# Shaping a nanobody against a tRNA methyltransferase

The starting design is a 121-residue nanobody modelled against a helix and a neighbouring strand of tRNA (guanosine(18)-2'-O)-methyltransferase from Bacteroidota. All structures and binding effects here are computed predictions, not laboratory measurements.

Target: MDDRELLDRLGAFITPHKRALFDRLAPQRTRHVTVVLEDLYQAHNASAVLRTCDLLGIQEVHAIEAHNRFTANKEIALGSDKWATVHRYAGPDGALACIGALRASGHRIVATTPHAEAWTPEDVPIDRPIAFCFGTELHGLSDTLLGSCDGTLRIPMHGFTESYNISVSAAIVLYTVMTRLRRSTVAWQPDEATITALKLQWTRAALHDATAIEQRLRTGAP

Starting binder: QVQLQESGGGLVQPGGSLRLSCAASGRIFNVIAVSWFRQAPGKEREFVATAEWEDGRTFYADSVQGRFTVSRDNAKNTVYLQMNSLKPEDTAVYYCAILRRLSESLPKLYWGQGTQVTVSS

Structure prediction before any mutation:
């Protein structure tokens, strides 16, 4: 059973309203822009960034859990993580695994920084897929992640404080970049196979018993 | 599990070439990509190059673009890193790594032992 046929059959178990919502939203999502959240163990910051990504149509989020005890990530804002695709990179090699995954998908990796000699949200290149990395205010981004980035990005600032709160930084960067992207000729929209996969993901998330239903559909059971 | 064995490192003059090999054995399934990383003394391990497993697309760090090439011999389960126009700043231990998907959202990296590359000026 291919994904299109599975979606048609599984979709019969959700409301027409929700099915129409998925049809409207799926073409508006993008994998061209993604985010990396390194060691964000403060739930409110992680939740705020996830909600920003969801509202802007950024489908994928990469969470680096550099220490094995970083479990706060499992309770990222319920509504946001229900529809988002969150990739988790646990353990001491988490940053390198995340870098490897982003390279395999062709993403430019851009670190946010308060320092000079950086792109701004207005001038960062968006012609290729791009990932924006956000670390904590206390520790910033790891030397490992910084050592493998393709460039840095700074929000121009004219105040006494040296940086925004991380969730505010993400909102400014992502809104600016997404606005530029949607106005551009870049092929940011998902193809039909990706749209089908997203709708399946969301349909499964909307169903209490999705696994049992899929098993019955695959075996031909009524 | 997956076992990775690098070879081909050594001492080379600036402008020279080396070819690194990474032989993979064991359970090679659910692979996302095979990548090369390097670590110079006193520095963090950094990305060098990758080959996507299914379609073979390659991506390179800016510092090596145009000088390094990744290729794969599927019959031998071996990945190569051809390094041309080598510079002293390329001196590092080079690691082969395989990125596997343990579940749909749980990628994990598996390492080889590393091979030393030294570019003497």
């Amino acid at each position: 059973m291919d994904d299109r046929e599975l979606l048609d059959r599984l979709g019969a178990f959700i409301t027409p309203h929700k099915r129409a919502l998925f049809d409207r939203l799926a073409p508006q999502r993008t994998r061209h822009v993604t985010v990396v959240l390194e060691d964000l163990y403060q739930a409110h910051n992680a939740s705020a960034v996830l909600r920003t990504c969801d509202l802007l149509g950024i489908q994928e989020v990469h969470a680096i859990e550099a220490h094995n005890r970083f479990t706060a990530n499992k309770e990222i804002a319920l509504g946001s993580d229900k529809w988002a695709t969150v990739h988790r990179y646990a353990g001491p090699d988490g940053a390198l695994a995340c870098i490897g995954a982003l390279r395999a998908s062709g993403h430019r990796i851009v670190a946010t920084t308060p320092h000079a000699e950086a792109w701004t949200p207005e001038d960062v290149p968006i012609d290729r897929p791009i990932a924006f990395c956000f670390g904590t205010e206390l520790h910033g981004l790891s030397d490992t992640l910084l050592g493998s980035c393709d460039g840095t990005l700074r929000i121009p600032m004219h105040g006494f404080t040296e940086s925004y709160n991380i969730s505010v930084s993400a909102a400014i960067v992502l809104y600016t970049v997404m606005t530029r992207l949607r106005r551009s000729t870049v092929a940011w929209q998902p193809d039909e196979a990706t749209i089908t996969a997203l709708k399946l993901q969301w349909t499964r998330a909307a169903l209490h018993d999705a696994t049992a239903i899929e098993q019955r559909l695959r075996t031909g059971a009524p | 599990q997956v076992q990775l064995q690098e070879s081909g490192g050594g001492l080379v003059q600036p402008g020279g070439s080396l070819r690194l090999s990474c032989a993979a054995s064991g359970r090679i399934f659910n692979v996302i990509a095979v990548s090369w990383f390097r670590q110079a003394p006193g520095k963090e391990r950094e990305f060098v190059a990758t080959a996507e497993w299914e379609d073979g697309r390659t991506f390179y760090a800016d510092s090596v673009q145009g000088r390094f090439t990744v290729s794969r011999d599927n019959a031998k389960n071996t990945v190569y890193l051809q390094m041309n126009s080598l510079k002293p700043e390329d001196t590092a231990v080079y690691y082969c790594a395989i990125l596997r998907r343990l579940s749909e959202s749980l990628p994990k990296l598996y390492w080889g032992q590393g091979t030393q590359v030294t570019v003497s000026s």

Numbering is sequential along each chain. Binder framework residues F37, R45 and W111 gather around target L96, joined by L109 from the CDR3 loop. Farther along that helix, binder L99 meets target A97 and A101, while binder F47, T50 and F59 lie against target R103. Binder residues 105–107 follow the target strand from V86 to Y89.

## 1. D55→N

What does D55→N do to binding? It sharply impairs predicted binding. Binder D55, in CDR2, has no steady target contact, yet the variant with a neutral amide there cannot be placed reliably. The contacts do not explain this.

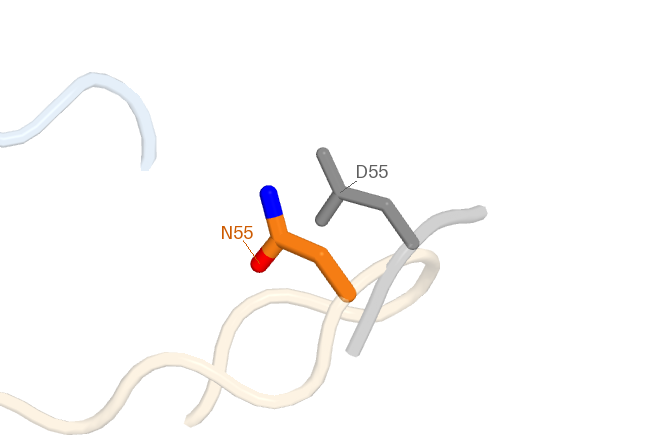
D55→N is shown with the old side chain gray and the new orange; target residues, blue in close-ups, are too distant to appear. In every panel, a dashed line is a polar contact in that particular model; the text follows the consensus of the predictions, so the two can differ.

## 2. I32→Y

Does I32→Y disrupt association with the target? Yes, modelled association is severely disrupted. Binder I32, in CDR1, only grazes target A104, and with tyrosine the binding arrangement becomes uncertain. The larger ring may lack room.

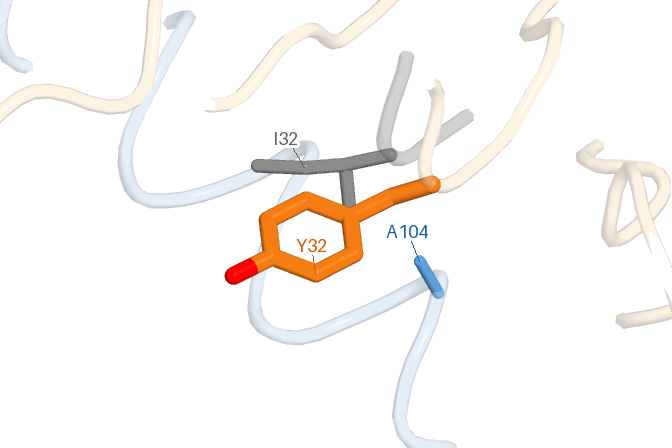
I32→Y is shown beside target A104.

## 3. E52→M

Is there any binding benefit from E52→M? None; it is a large predicted liability. Binder E52, in CDR2, brushes target A104, whereas the methionine variant yields no dependable complex. Trading the charge for a long, flexible hydrophobic chain is apparently unhelpful.

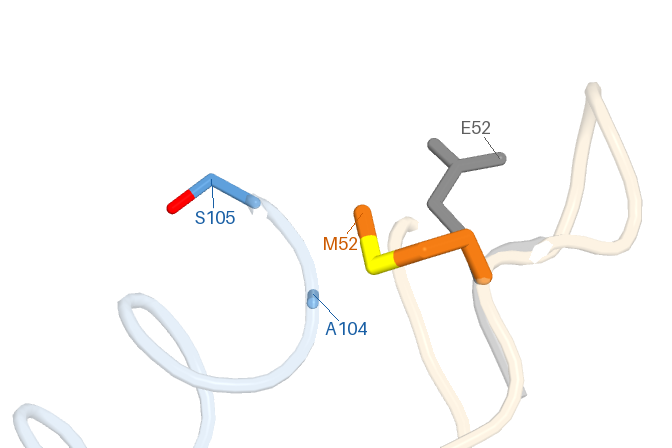
E52→M is overlaid on the earlier design's pose near target A104 and S105.

## 4. F59→Y + R101→Y + S105→T

Does the F59→Y + R101→Y + S105→T variant bind less well than the starting design? No, it is predicted to bind better, and all three mutations carry forward.

Binder Y59 keeps contact with target R103 but loses G106. In CDR3, Y101 lightly touches target H87, where arginine had no steady partner. Binder T105 retains the backbone hydrogen bond with target R88 and rests against V86, instead of hydrogen-bonding to its backbone as serine did. No single mutation can take the credit.

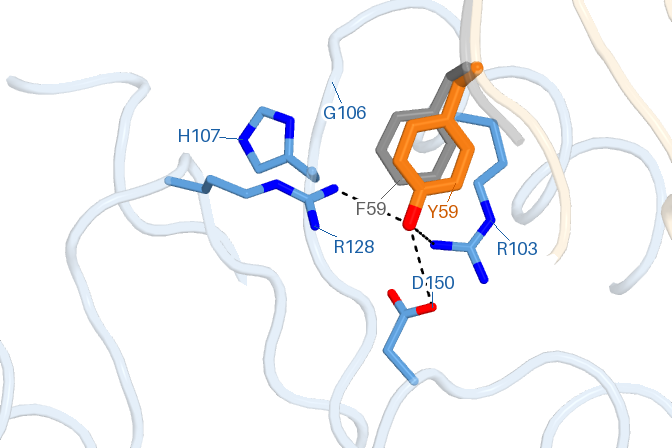
F59→Y is shown with nearby target residues, including R103 and G106.

## 5. P107→I

Does P107→I reduce affinity? No, it raises predicted affinity and is kept. Binder P107 contacts target Y89; isoleucine reaches both H87 and Y89 and adds a backbone hydrogen bond with target R88. Proline lacks a backbone NH, so replacing it plausibly helps CDR3 pair with the target strand.

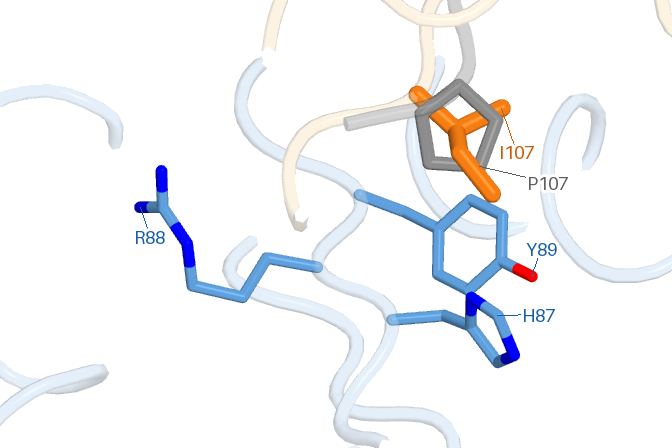
P107→I is shown alongside target H87, R88 and Y89.

## 6. T105→H + I107→E

How does T105→H + I107→E affect binding? It greatly weakens computed binding. Both binder positions keep their backbone bonds with target R88, but histidine loses a further hydrogen bond that threonine can make to it. Binder E107 gains hydrogen bonds to target H87 and Y89, while binder L99 loses target G100. The new bonds may not repay the cost of partly burying a charge, though either mutation could be responsible.

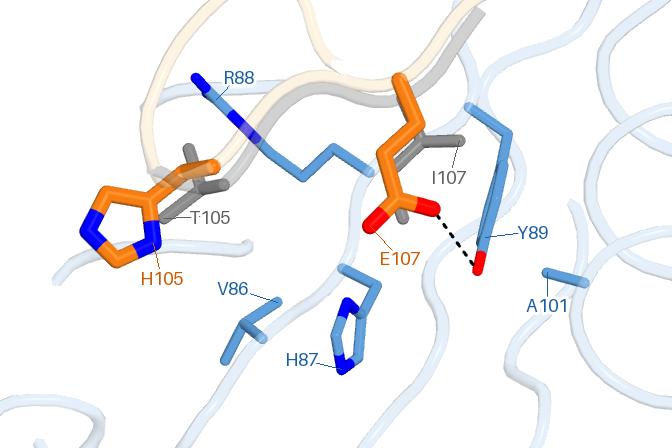
T105→H + I107→E is shown with target V86 through Y89 and A101.

## 7. Y59→H + L109→R

Does Y59→H + L109→R disrupt association? Yes, severely in the prediction. Beforehand, binder Y59 leans on target R103 and binder L109 covers target L96 and A97; afterward, no trustworthy placement emerges. A charged arginine on that nonpolar patch is a plausible cause, but it is not tested alone.

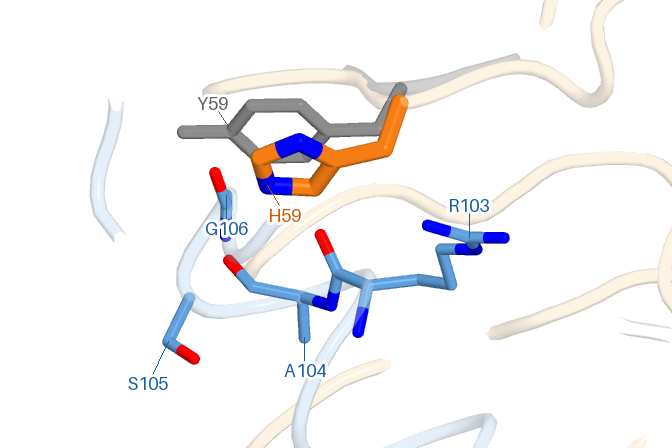
Y59→H is overlaid on the earlier design's pose beside target R103 through G106.

## 8. D55→N

Does D55→N offer any benefit on the best design so far? The prediction shows neither benefit nor harm, so D55 stays. Neither side chain holds a target contact. The same mutation is very damaging in the starting design, so perhaps the improved interface tolerates it better.

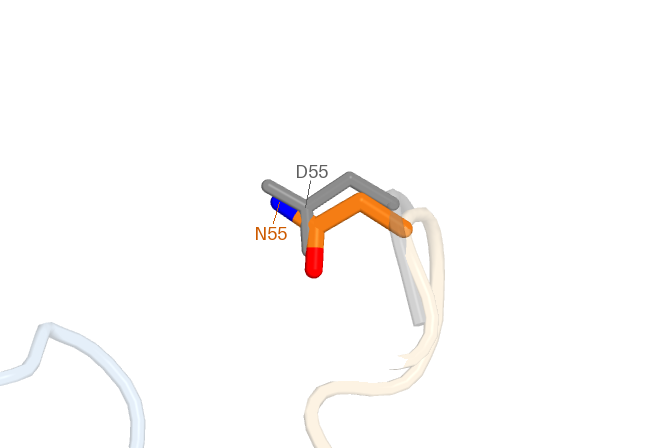
D55→N is shown with no target residue near enough to draw.

## 9. Y59→A + L99→Q + L106→I

Does Y59→A + L99→Q + L106→I bind less well than the best design so far? Yes, it is expected to bind much less well. Binder A59 still meets target R103, and binder I106 still meets target R88. Binder Q99 swaps leucine's contacts with target A97, G100 and A101 for a hydrogen bond to the A97 backbone. Lost hydrophobic and aromatic surface may outweigh gains elsewhere, including hydrogen bonds to target A90 and A104.

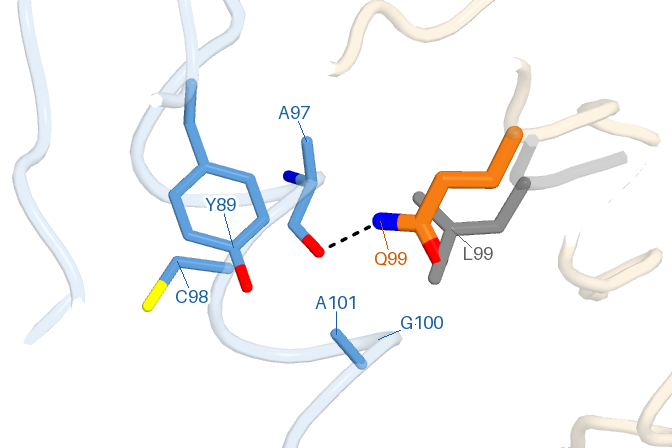
L99→Q is shown with target Y89, A97, C98, G100 and A101.

## 10. S103→F + I107→L

Does S103→F + I107→L reduce affinity? Yes, predicted affinity falls steeply. Binder position 103 has no steady partner either way, and L107 keeps isoleucine's strand contacts, although binder L99 loses target G100. These small shifts leave the size of the drop unexplained.

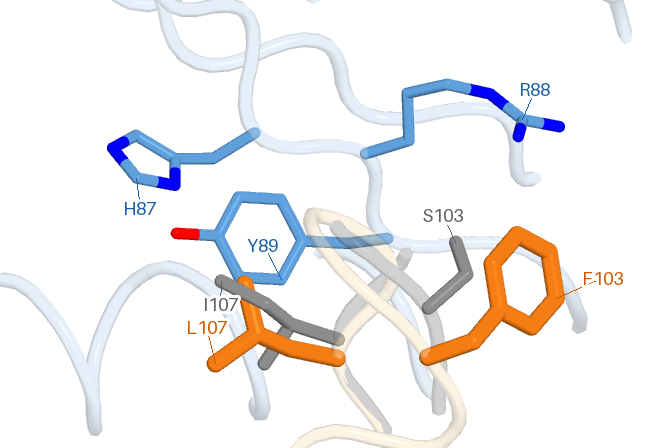
S103→F + I107→L is shown with target H87, R88 and Y89.

## 11. Y59→F

What does Y59→F do to binding? It leaves predicted binding about the same, and Y59 stays. Without the hydroxyl, the binder's ring reaches target A104 and G106 as well as R103. Either aromatic residue seems to serve.

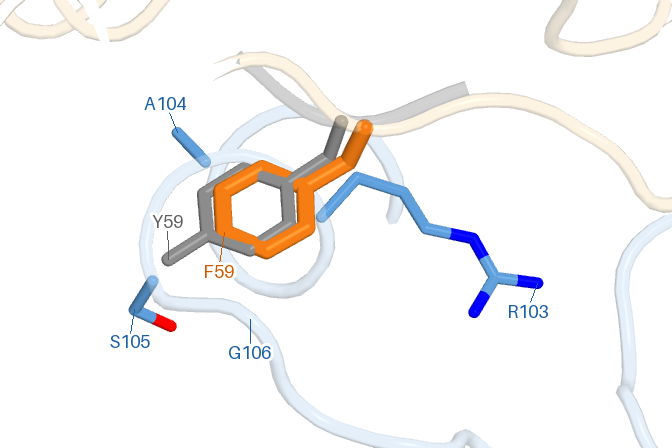
Y59→F is shown beside target R103 through G106.

## 12. R100→K

Does R100→K disrupt association? No, modelled association is essentially unaffected, and R100 remains. This CDR3 swap preserves the positive charge, and neither side chain consistently engages the target.

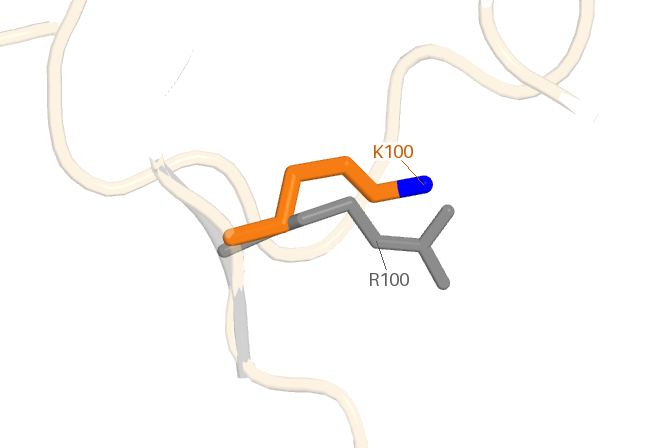
R100→K is shown with no target residue within drawing range.

## 13. T50→Y + L106→E

Is anything gained from T50→Y + L106→E? No, it is a major predicted liability. Binder Y50 keeps threonine's contacts with target R103 and A104 and adds hydrogen bonds to their backbones. Binder E106 only skims target R88 and A90, where leucine lay against R88. Meanwhile, the framework loses the E44 hydrogen bond to target T144, the R45 contact with target L96 and the F47 contact with target I99. The bulky tyrosine may lever the framework away, though the glutamate could contribute.

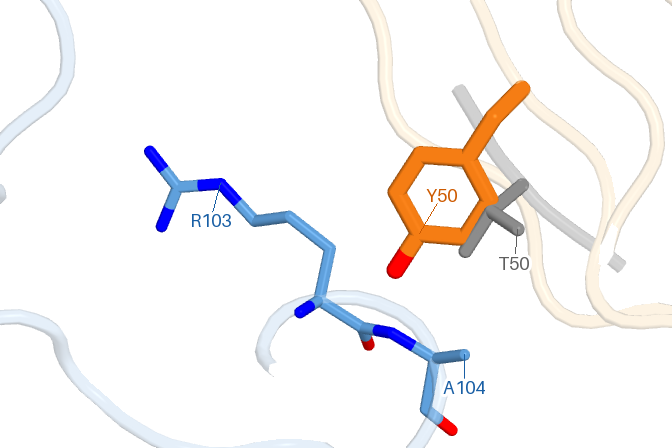
T50→Y is shown with target R103 and A104.

## 14. E52→V + Y59→F

Does E52→V + Y59→F bind less well than the best design so far? No, it is predicted to bind better, and both mutations carry forward. Binder V52 settles against target A104, which glutamate only brushed, and binder F59 adds target A104 and G106 to its R103 contact.

Because Y59→F alone is neutral, valine probably drives the gain, perhaps with the ring's help. Given methionine's result in the starting design, compact shape seems to matter alongside hydrophobicity.

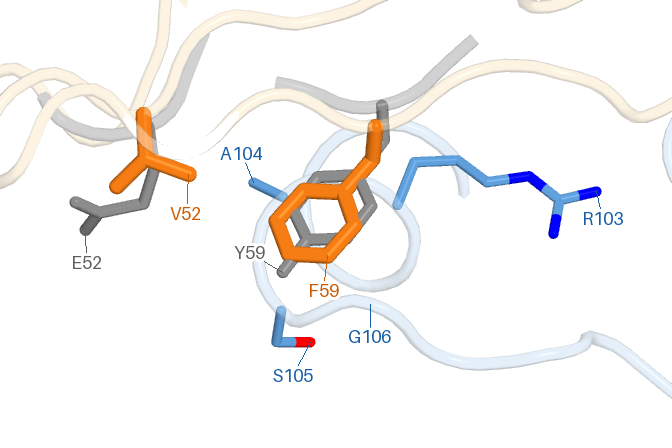
E52→V + Y59→F is shown beside target R103 through G106.

## 15. R57→W + L109→F

Does R57→W + L109→F reduce affinity? Yes, computed affinity drops greatly. Binder R57 grazes target A104, whereas tryptophan covers A104 and G106, both of which binder F59 loses. Binder F109 adds target G100 to leucine's L96 and A97 contacts, while binder E44 parts from target D143. The larger rings may displace useful neighbours.

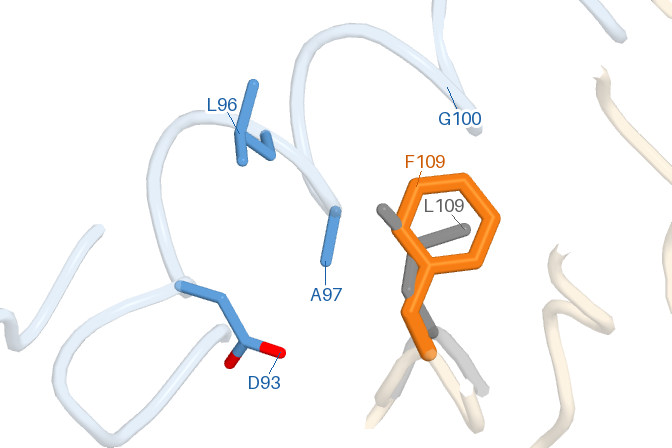
L109→F is shown with target D93, L96, A97 and G100.

## 16. T50→A + K108→R

What does T50→A + K108→R do to binding? Predicted binding hardly changes, and neither mutation is kept. Binder A50 gives up target R103 and retains only a light touch on A104, while binder R108 loses lysine's glancing contact with target A97. Elsewhere, binder F59 gains target S105, and binder E44 and L99 lose target D143 and G100, respectively. Threonine's contacts appear dispensable in this pairing.

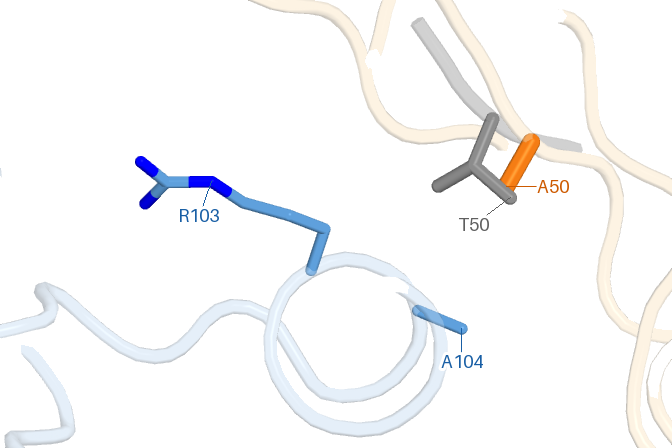
T50→A is shown beside target R103 and A104.

## What this target wants

The overall best is variant 14, which carries E52→V + R101→Y + S105→T + P107→I, with position 59 back to phenylalanine. It is predicted to bind far better than the start, with a confidently modelled interface.

Final binder: QVQLQESGGGLVQPGGSLRLSCAASGRIFNVIAVSWFRQAPGKEREFVATAVWEDGRTFYADSVQGRFTVSRDNAKNTVYLQMNSLKPEDTAVYYCAILRYLSETLIKLYWGQGTQVTVSS

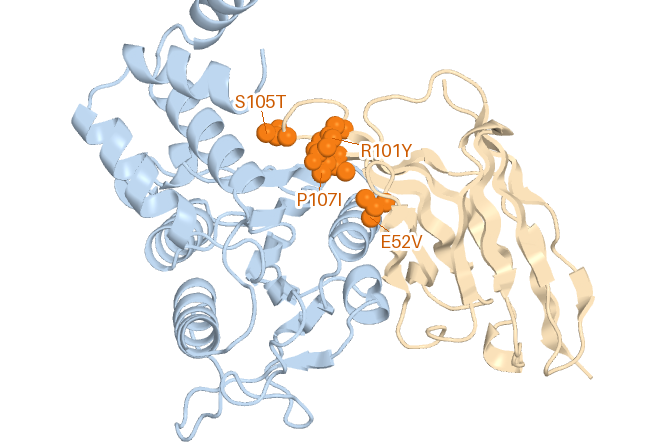
The final complex is shown with the target pale blue, the binder pale orange and side chains that differ from the start as orange spheres.

Along the target helix, the predictions favor close nonpolar cover: binder F37, W111 and L109, with R45, around target L96, and binder L99 over target A97, G100 and A101. Near target R103 and A104, they favor compact valine at binder position 52 and phenylalanine or tyrosine at 59, supported by F47 and a small residue at 50.

Along the target strand, they favor backbone pairing with R88 through binder T105 and I107, with L106 between them. Isoleucine at 107 is the only gain demonstrated by a single mutation.

The predictions disfavor tyrosine at binder position 32 and methionine at 52. They also disfavor combinations that put polar or charged residues at 99, 106, 107 or 109, or bulky rings at 50, 57, 103 or 109, although individual blame is uncertain. Extra hydrogen bonds do not by themselves mean better predicted binding.